# Shaping a nanobody against an FtsK gamma domain-containing protein

The starting design was a 123-residue nanobody that sat with all three CDR loops against a largely helical surface of an FtsK gamma domain-containing protein from Candidatus Saccharibacteria.

Target sequence: MVAQPVQLDGKGGVVMDLSEGGDDKFKDAVRVVVERRKASTSMLQTRLGIGYQRAARIIEEMEERGIIGPQNGSKPRDVLISSPEELDELLAES

Starting nanobody: QVQLQESGGGLVQAGGSLRLSCTASGRLFRLFALGWFRQAPGKEREFVATVGWSGDSADYADSVKGRFTISRDNAKNTVYLQMNSLKPEDTAVYYCAARHPLGPKRDYDYDYWGQGTQVTVSS

Computed backbone of the complex, before any changes:
């Protein structure tokens, strides 16, 4: 289950402003992926204690945000943040 | 911290072309989503185009599809807007914007903005 959205006002508009970009484990998941150089639903399930669909949605969001590359056939997805140091620098700017 | 500076605006006749550039400062520019927005006098700022970190994904407002192309060159810390078949309705201040990859997921609410460049399309 994704993080709960800000309440829609009932007029059909999107008023969503999700603090922290949705799932509250998202930043922890990014750190695991960067440290392990691996973007895997099973790894996120194990490391974060979350279910398969939640891990899968986190992986999809990482791809949408450019944190990991797309599915690459049988090859591993690229992890586009180069190091934990680069992740720390990025987080300090947010 | 990202700082953005637009250039390339000017006066052009209808049917003409312009290429806007936006140069970014910051070490991690390659990881940010980038976009162009515009604001005509007396109107609200509106979305024009966005491009993901790799340049492989782009999205456009319906009013500019087929005429405008967004692209990025991460080696030069630059995003471009190629504007073809310009119409007087395209007259506006054009703003470059950047979205942090780990920031909140919000439509049309980018984290960093340039000062804008004027585009004027004469009939």
């Amino acid at each position: 289950m994704v993080a709960q959205p800000v309440q829609l006002d009932g007029k059909g508009g999107v008023v969503m402003d999700l603090s922290e970009g949705g799932d509250d484990k998202f930043k922890d998941a990014v750190r695991v992926v960067v440290e392990r150089r691996k973007a895997s639903t099973s790894m996120l399930q194990t490391r974060l204690g979350i279910g398969y669909q939640r891990a899968a949605r986190i992986i999809e969001e990482m791809e949408e945000r450019g944190i990991i590359g797309p599915q690459n056939g049988s090859k591993p997805r690229d992890v586009l943040i180069s190091s934990p140091e680069e992740l720390d620098e990025l987080l300090a700017e947010s | 911290q990202v700082q953005l500076q637009e250039s390339g605006g000017g006066l052009v006749q209808a049917g003409g072309s312009l290429r806007l550039s936006c140069t970014a400062s910051g070490r991690l520019f390659r990881l940010f989503a980038l976009g162009w927005f515009r604001q005509a006098p007396g109107k609200e700022r509106e979305f024009v185009a966005t491009v993901g970190w790799s340049g492989d994904s782009a999205d456009y407002a319906d009013s500019v599809k087929g005429r405008f192309t967004i692209s990025r060159d991460n080696a030069k810390n630059t995003v471009y807007l190629q504007m073809n078949s310009l119409k007087p309705e395209d007259t506006a201040v054009y703003y470059c914007a950047a979205r942090h990859p780990l920031g909140p997921k919000r439509d049309y609410d980018y984290d960093y903005w340039g000062q804008g460049t004027q585009v004027t399309v004469s009939s």

In CDR1, L28 and L31 rested on target L90, while R27 and R30 formed salt bridges with target E89 and E86, respectively. W53 of CDR2 lay against target G66 and L80. In CDR3, L102 touched target V30, I67, L90 and L91, H100 hydrogen-bonded to the backbone of target L90, and the backbones of P101 and G103 bonded to target R65.

Residues belong to the nanobody unless marked as the target's, and numbering is sequential along each chain. Every structure here was predicted, and every outcome was computed rather than measured. Each candidate was built from the running best and compared with it.

## CDR1 and CDR3 around target L90

With L28N, R30H, P101V and L102T swapped in, the nanobody ended up a far weaker predicted binder. It had no reliable pose. Two leucine contacts and the R30 salt bridge had been altered together, so no single mutation could be blamed.

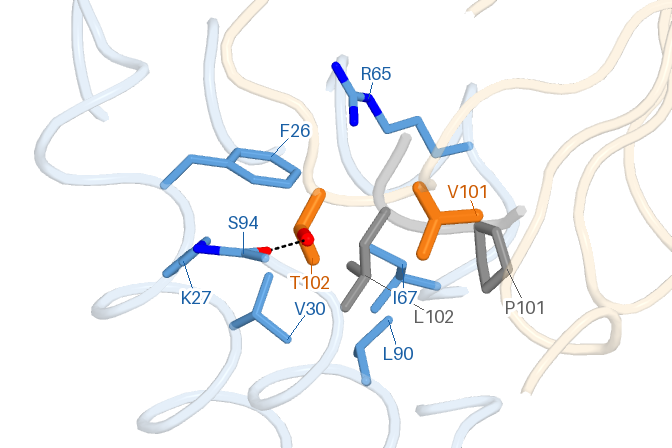
L102T and P101V near target V30, R65, I67 and L90, with old side chains gray, new ones orange and target residues blue. Only one of the repeated predictions is pictured each time, with dashes for its possible hydrogen bonds; some don't hold up in repeat predictions, and the text doesn't count them.

For L102N alone, the predicted binding outlook was strongly negative. Leucine had nestled among target V30, I67, L90 and L91, whereas the asparagine variant could not be placed with confidence. Burying an amide without hydrogen-bond partners is costly, which suggests that this patch needs a hydrophobic side chain.

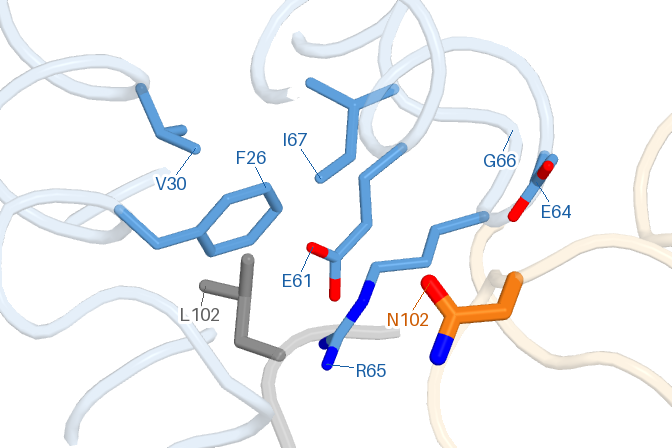
L102N laid onto the earlier pose, near target F26, V30 and I67.

Together, L28N, G103V and D107S amounted to a predicted setback. N28 still touched target E86 and L90 but lost target E89, and S107 only grazed the surface. Position 103 traded its backbone bond to target R65 for contact with target S94. The pose shifted and H100 and P101 lost packing, so CDR3 may have been less well seated.

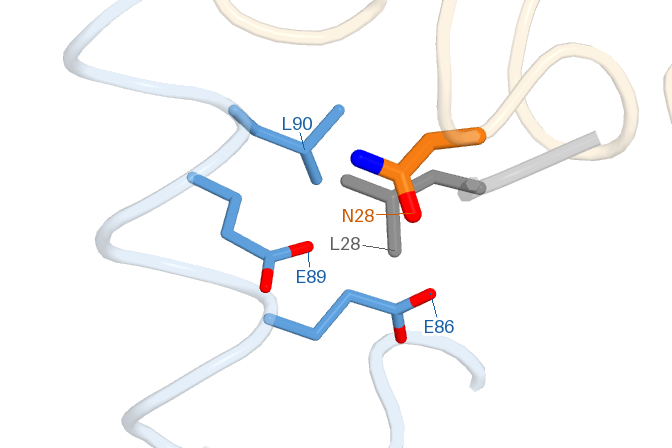
L28N beside target E86, E89 and L90.

The H100N variant, modelled with the target, was seemingly a stronger binder and became the running best. Asparagine kept the hydrogen bond to the backbone of target L90 and the contact with target S94, while shedding histidine's packing on target L90 and E93. Elsewhere, L31 gained contact with target L80. The smaller amide may have supplied the same bond with an easier fit.

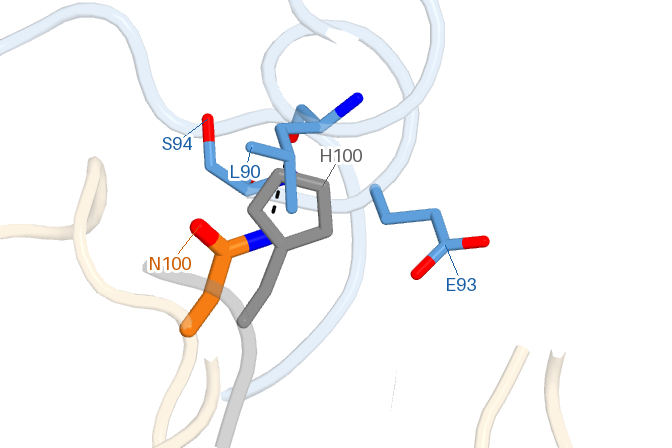
H100N beside target L90, E93 and S94.

Swapping in L28I, L31F, F32Y and L102M gave a weaker predicted binder. Methionine kept the contacts of L102 and also reached target F26, K27 and L87, and Y32 added a hydrogen bond to target E93. However, I28 lost target E86, and F31 moved from target L80 to target I81, E86 and L90. Broader contact need not mean a better fit of shapes.

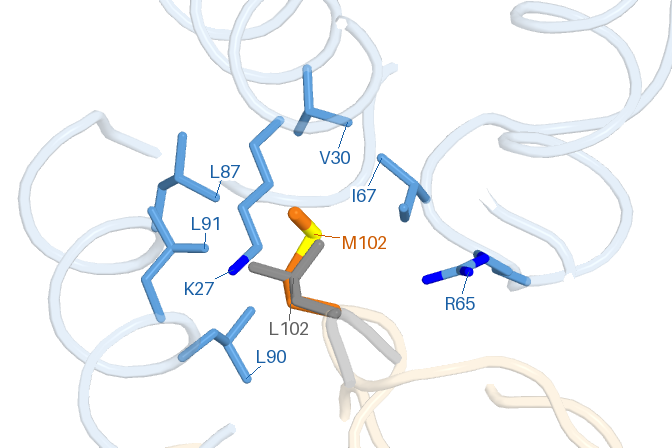
L102M among target K27, V30, I67, L87, L90 and L91.

## The acidic rim and neighbouring loop positions

The computed outlook for R27Y, R106W and D109S was negative. R27 and R106 had formed salt bridges with target E89 and E20, respectively. Tyrosine hydrogen-bonded to target E89 instead, tryptophan lay on target M16, and position 109 made no lasting contact either way. Giving up the charge pairs was a plausible cost.

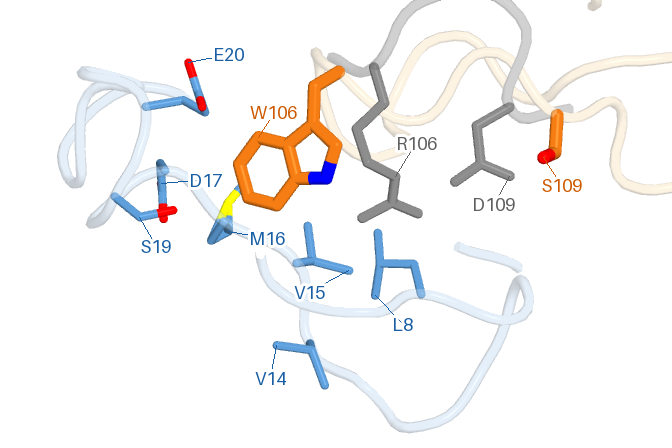
R106W and D109S near target M16, D17 and E20.

The combination of R27K, L31V, N100W and G103S was a large predicted setback. No dependable pose emerged. Tryptophan may have been too bulky where asparagine had bonded to the backbone of target L90, though the other mutations also altered residues that had touched target E89, L80 and R65.

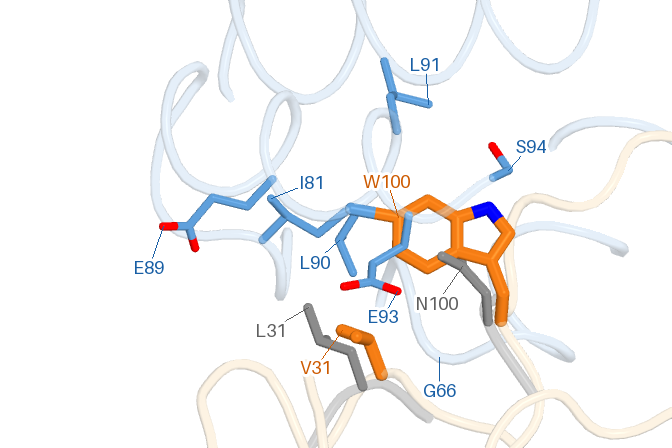
N100W and L31V near target I81, L90, E93 and S94.

Modelled in the complex, the candidate with L31F, F32P, D109S and Y112H appeared to bind far more weakly. F31 added contact with target I81, and little changed at positions 109 and 112. P32, however, lost phenylalanine's contact with target L90, and L28 came away from target E86 and L90. Proline restricts the backbone and may have distorted CDR1.

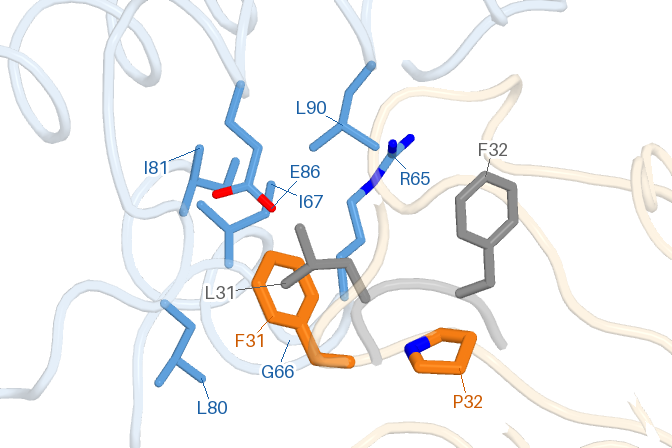
L31F and F32P near target L80, I81, E86 and L90.

## CDR2 and CDR3 from target E61 to S94

With G52V, G55L, R106H and Y108S swapped in, the nanobody ended up a stronger predicted binder, and all four were carried forward. Neither glycine had made steady contact. In a shifted pose, V52 now brushed target E64, R65 and G66, and L55 lay against target E63 and E64. H106 still touched target E20 without the salt bridge, and position 108 stayed out of contact. These contacts did not single out a cause.

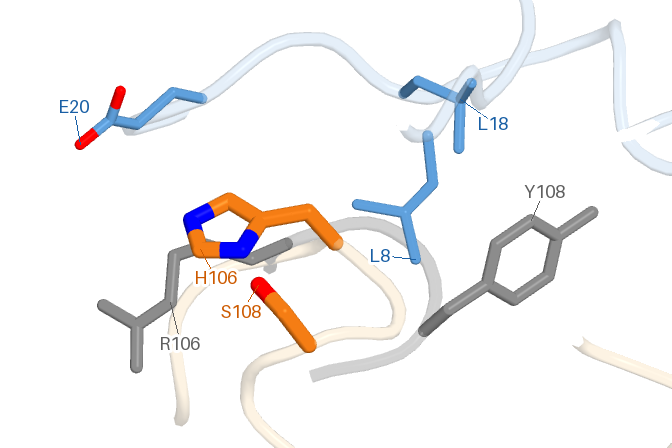
R106H and Y108S near target L8, L18 and E20, with the old binder laid onto the new pose.

For F32Y, N100G and L102S, the predicted outlook was strongly negative. The candidate found no convincing pose. Glycine removed the side chain that had bonded to target L90, and serine put a small polar group in place of leucine. The latter echoed L102N, although it was not isolated here.

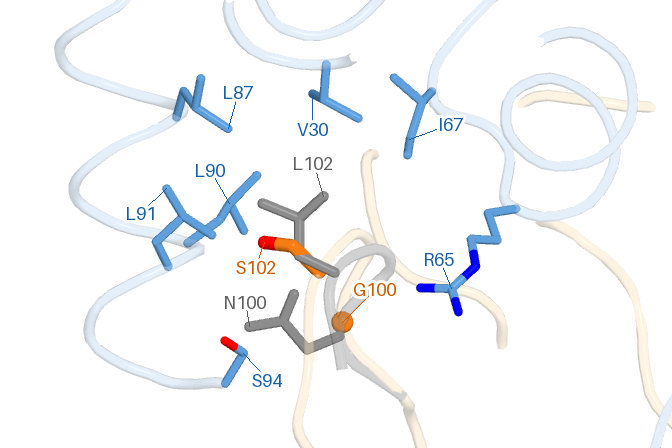
L102S and N100G laid onto the earlier pose, near target V30, I67, L90 and S94.

N100S alone was a predicted setback. Serine merely grazed target L90, losing both the bond to its backbone and the contact with target S94, while L102 slipped off target I67. Serine was probably too short to span a gap that histidine and asparagine had both bridged.

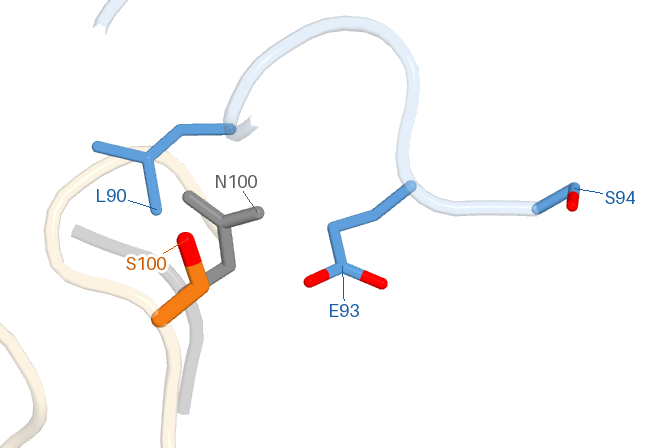
N100S beside target L90, E93 and S94.

The modelled K105L variant seemed about the same as a binder, so K105 stayed. Lysine had by now formed a salt bridge with target E61, whereas leucine leaned on target R65 in a shifted pose. Either the bridge was worth little or the new packing made up for it.

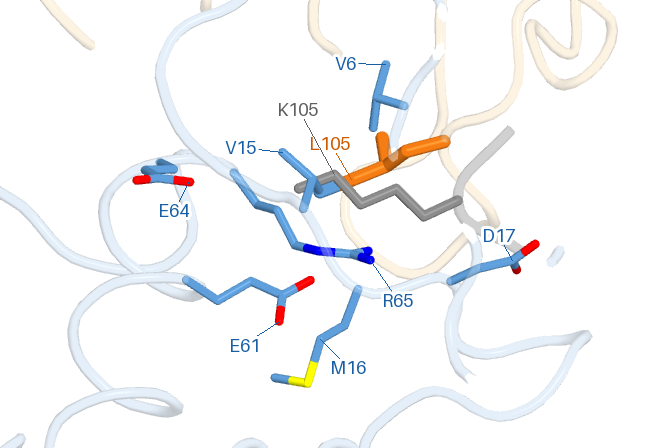
K105L near target E61, E64 and R65.

Swapping in L55G left predicted binding much like that of the running best, which kept L55. The reversion removed contact with target E63 and E64, while L31 gained target I81 and L90. The earlier gain from four mutations therefore did not seem to depend on this leucine.

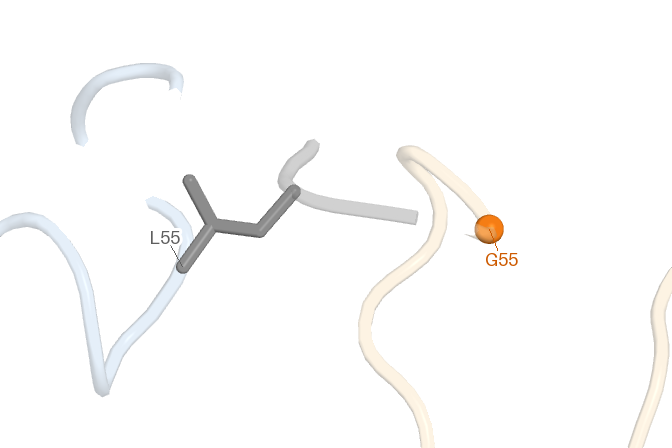
L55G, with the old binder laid onto the new pose.

## Polar contacts around target R65 and E93

The computed outlook for P101E, K105D and Y112R was strongly negative. No trustworthy pose remained. P101 had rested on target L90, K105 had paired with target E61, and Y112 had hydrogen-bonded to target E93. Since leucine had been tolerated at 105, repulsion from the new acidic groups or disruption at 101 or 112 seemed likelier than the simple loss of lysine.

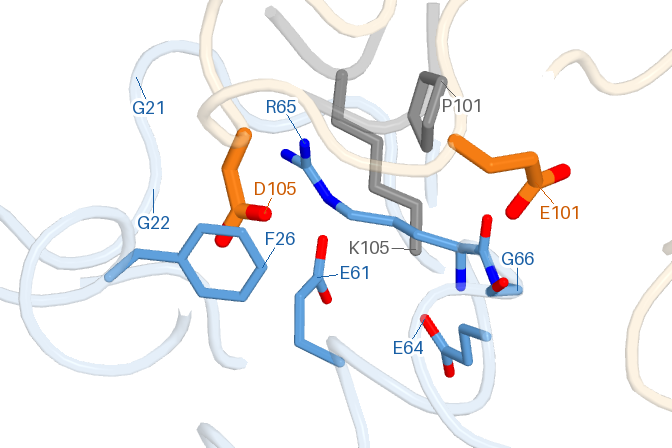
K105D and P101E laid onto the earlier pose, near target E61, E64 and R65.

Together, F32Y, S54T and G103R were a predicted improvement and gave the new running best. Y32 kept the ring contact with target L90 and added packing and a hydrogen bond to target E93, to which N100 now bonded as well. T54 still touched target L80, and R103 preserved the backbone bond to target R65. P101 took over contact with target I67 from L102. The new bonds may have helped, but F32Y had also appeared in unsuccessful candidates and was never tested alone.

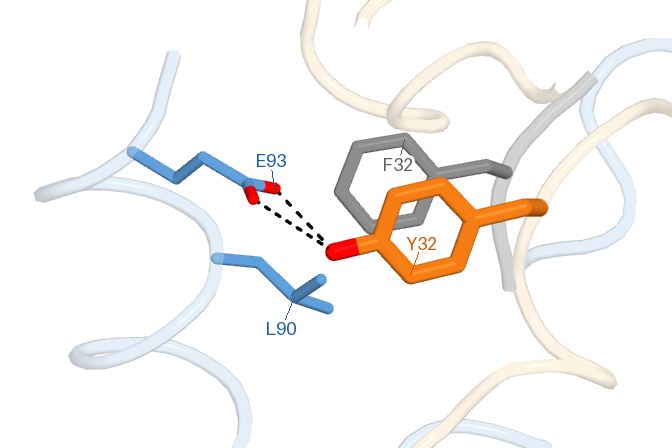
F32Y beside target L90 and E93.

In the modelled complex, the variant with T54N, A58T, K105A and H106R was seemingly a far weaker binder. Contacts at 54 and 58 were unchanged. A105 exchanged the salt bridge with target E61 for a backbone bond to target G21, and R106 settled against target L8 and G21. The damage may have been indirect, since Y32 lost its packing on target E93, N100 its bond to that residue, and P101 its contact with target I67.

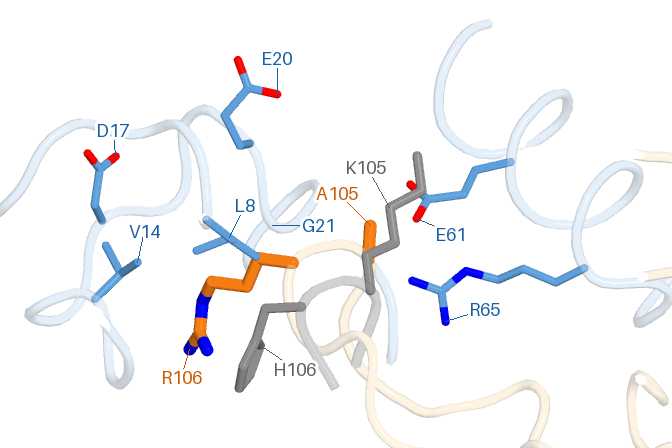
K105A and H106R near target L8, E20, G21 and E61.

With L55Y, N100D and Y112H swapped in, predicted binding ended up far weaker. The nanobody could not be reliably positioned. L55 had touched target E63 and P70, and both N100 and Y112 had bonded to target E93. Aspartate lacks asparagine's side-chain hydrogen-bond donor and would bring negative charge near that glutamate, a plausible but unisolated cause.

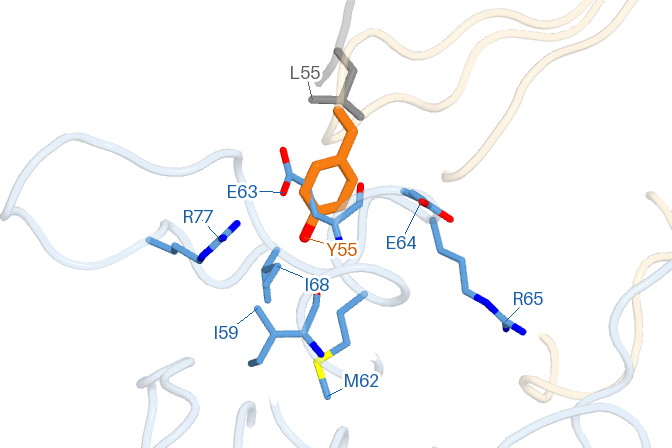
L55Y laid onto the earlier pose, near target M62, E63 and E64.

## The interface as a whole

The best design overall carried F32Y, G52V, S54T, G55L, H100N, G103R, R106H and Y108S. It had a confidently modelled interface and was predicted to bind far better than the start.

Final nanobody: QVQLQESGGGLVQAGGSLRLSCTASGRLFRLYALGWFRQAPGKEREFVATVVWTLDSADYADSVKGRFTISRDNAKNTVYLQMNSLKPEDTAVYYCAARNPLRPKHDSDYDYWGQGTQVTVSS

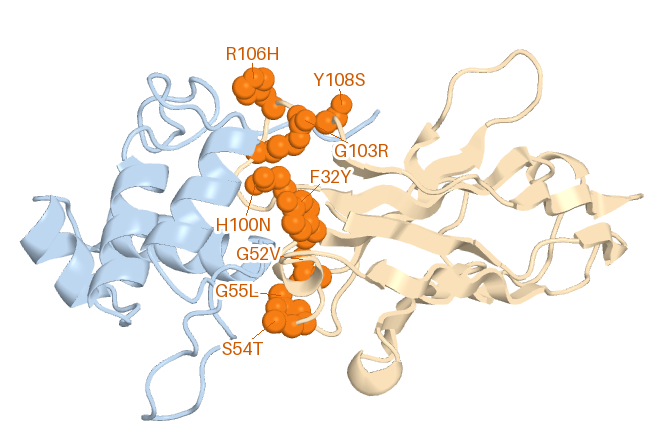
The whole final complex, with the target pale blue, the binder pale orange and side chains that differ from the start as orange spheres.

The predictions favored a hydrophobic centre with polar contacts around it. The clearest evidence supported leucine at 102, against target V30, L90 and L91, and asparagine at 100, a compact donor able to reach the backbone of target L90. Combined mutations gave less direct support to leucines at 28 and 31, an aromatic ring at 32, proline at 101, and backbone bonds from 101 and 103 to target R65.

At the acidic rim, the favored design paired R27 with target E89 and offered hydrogen bonds from Y32, N100 and Y112 to target E93. Positions 55 and 105 were more forgiving, accepting glycine and leucine, respectively. The predictions argued against a polar residue at 102 or serine at 100 and, more tentatively, against great bulk at 100, proline at 32, and acidic side chains at 100, 101 or 105.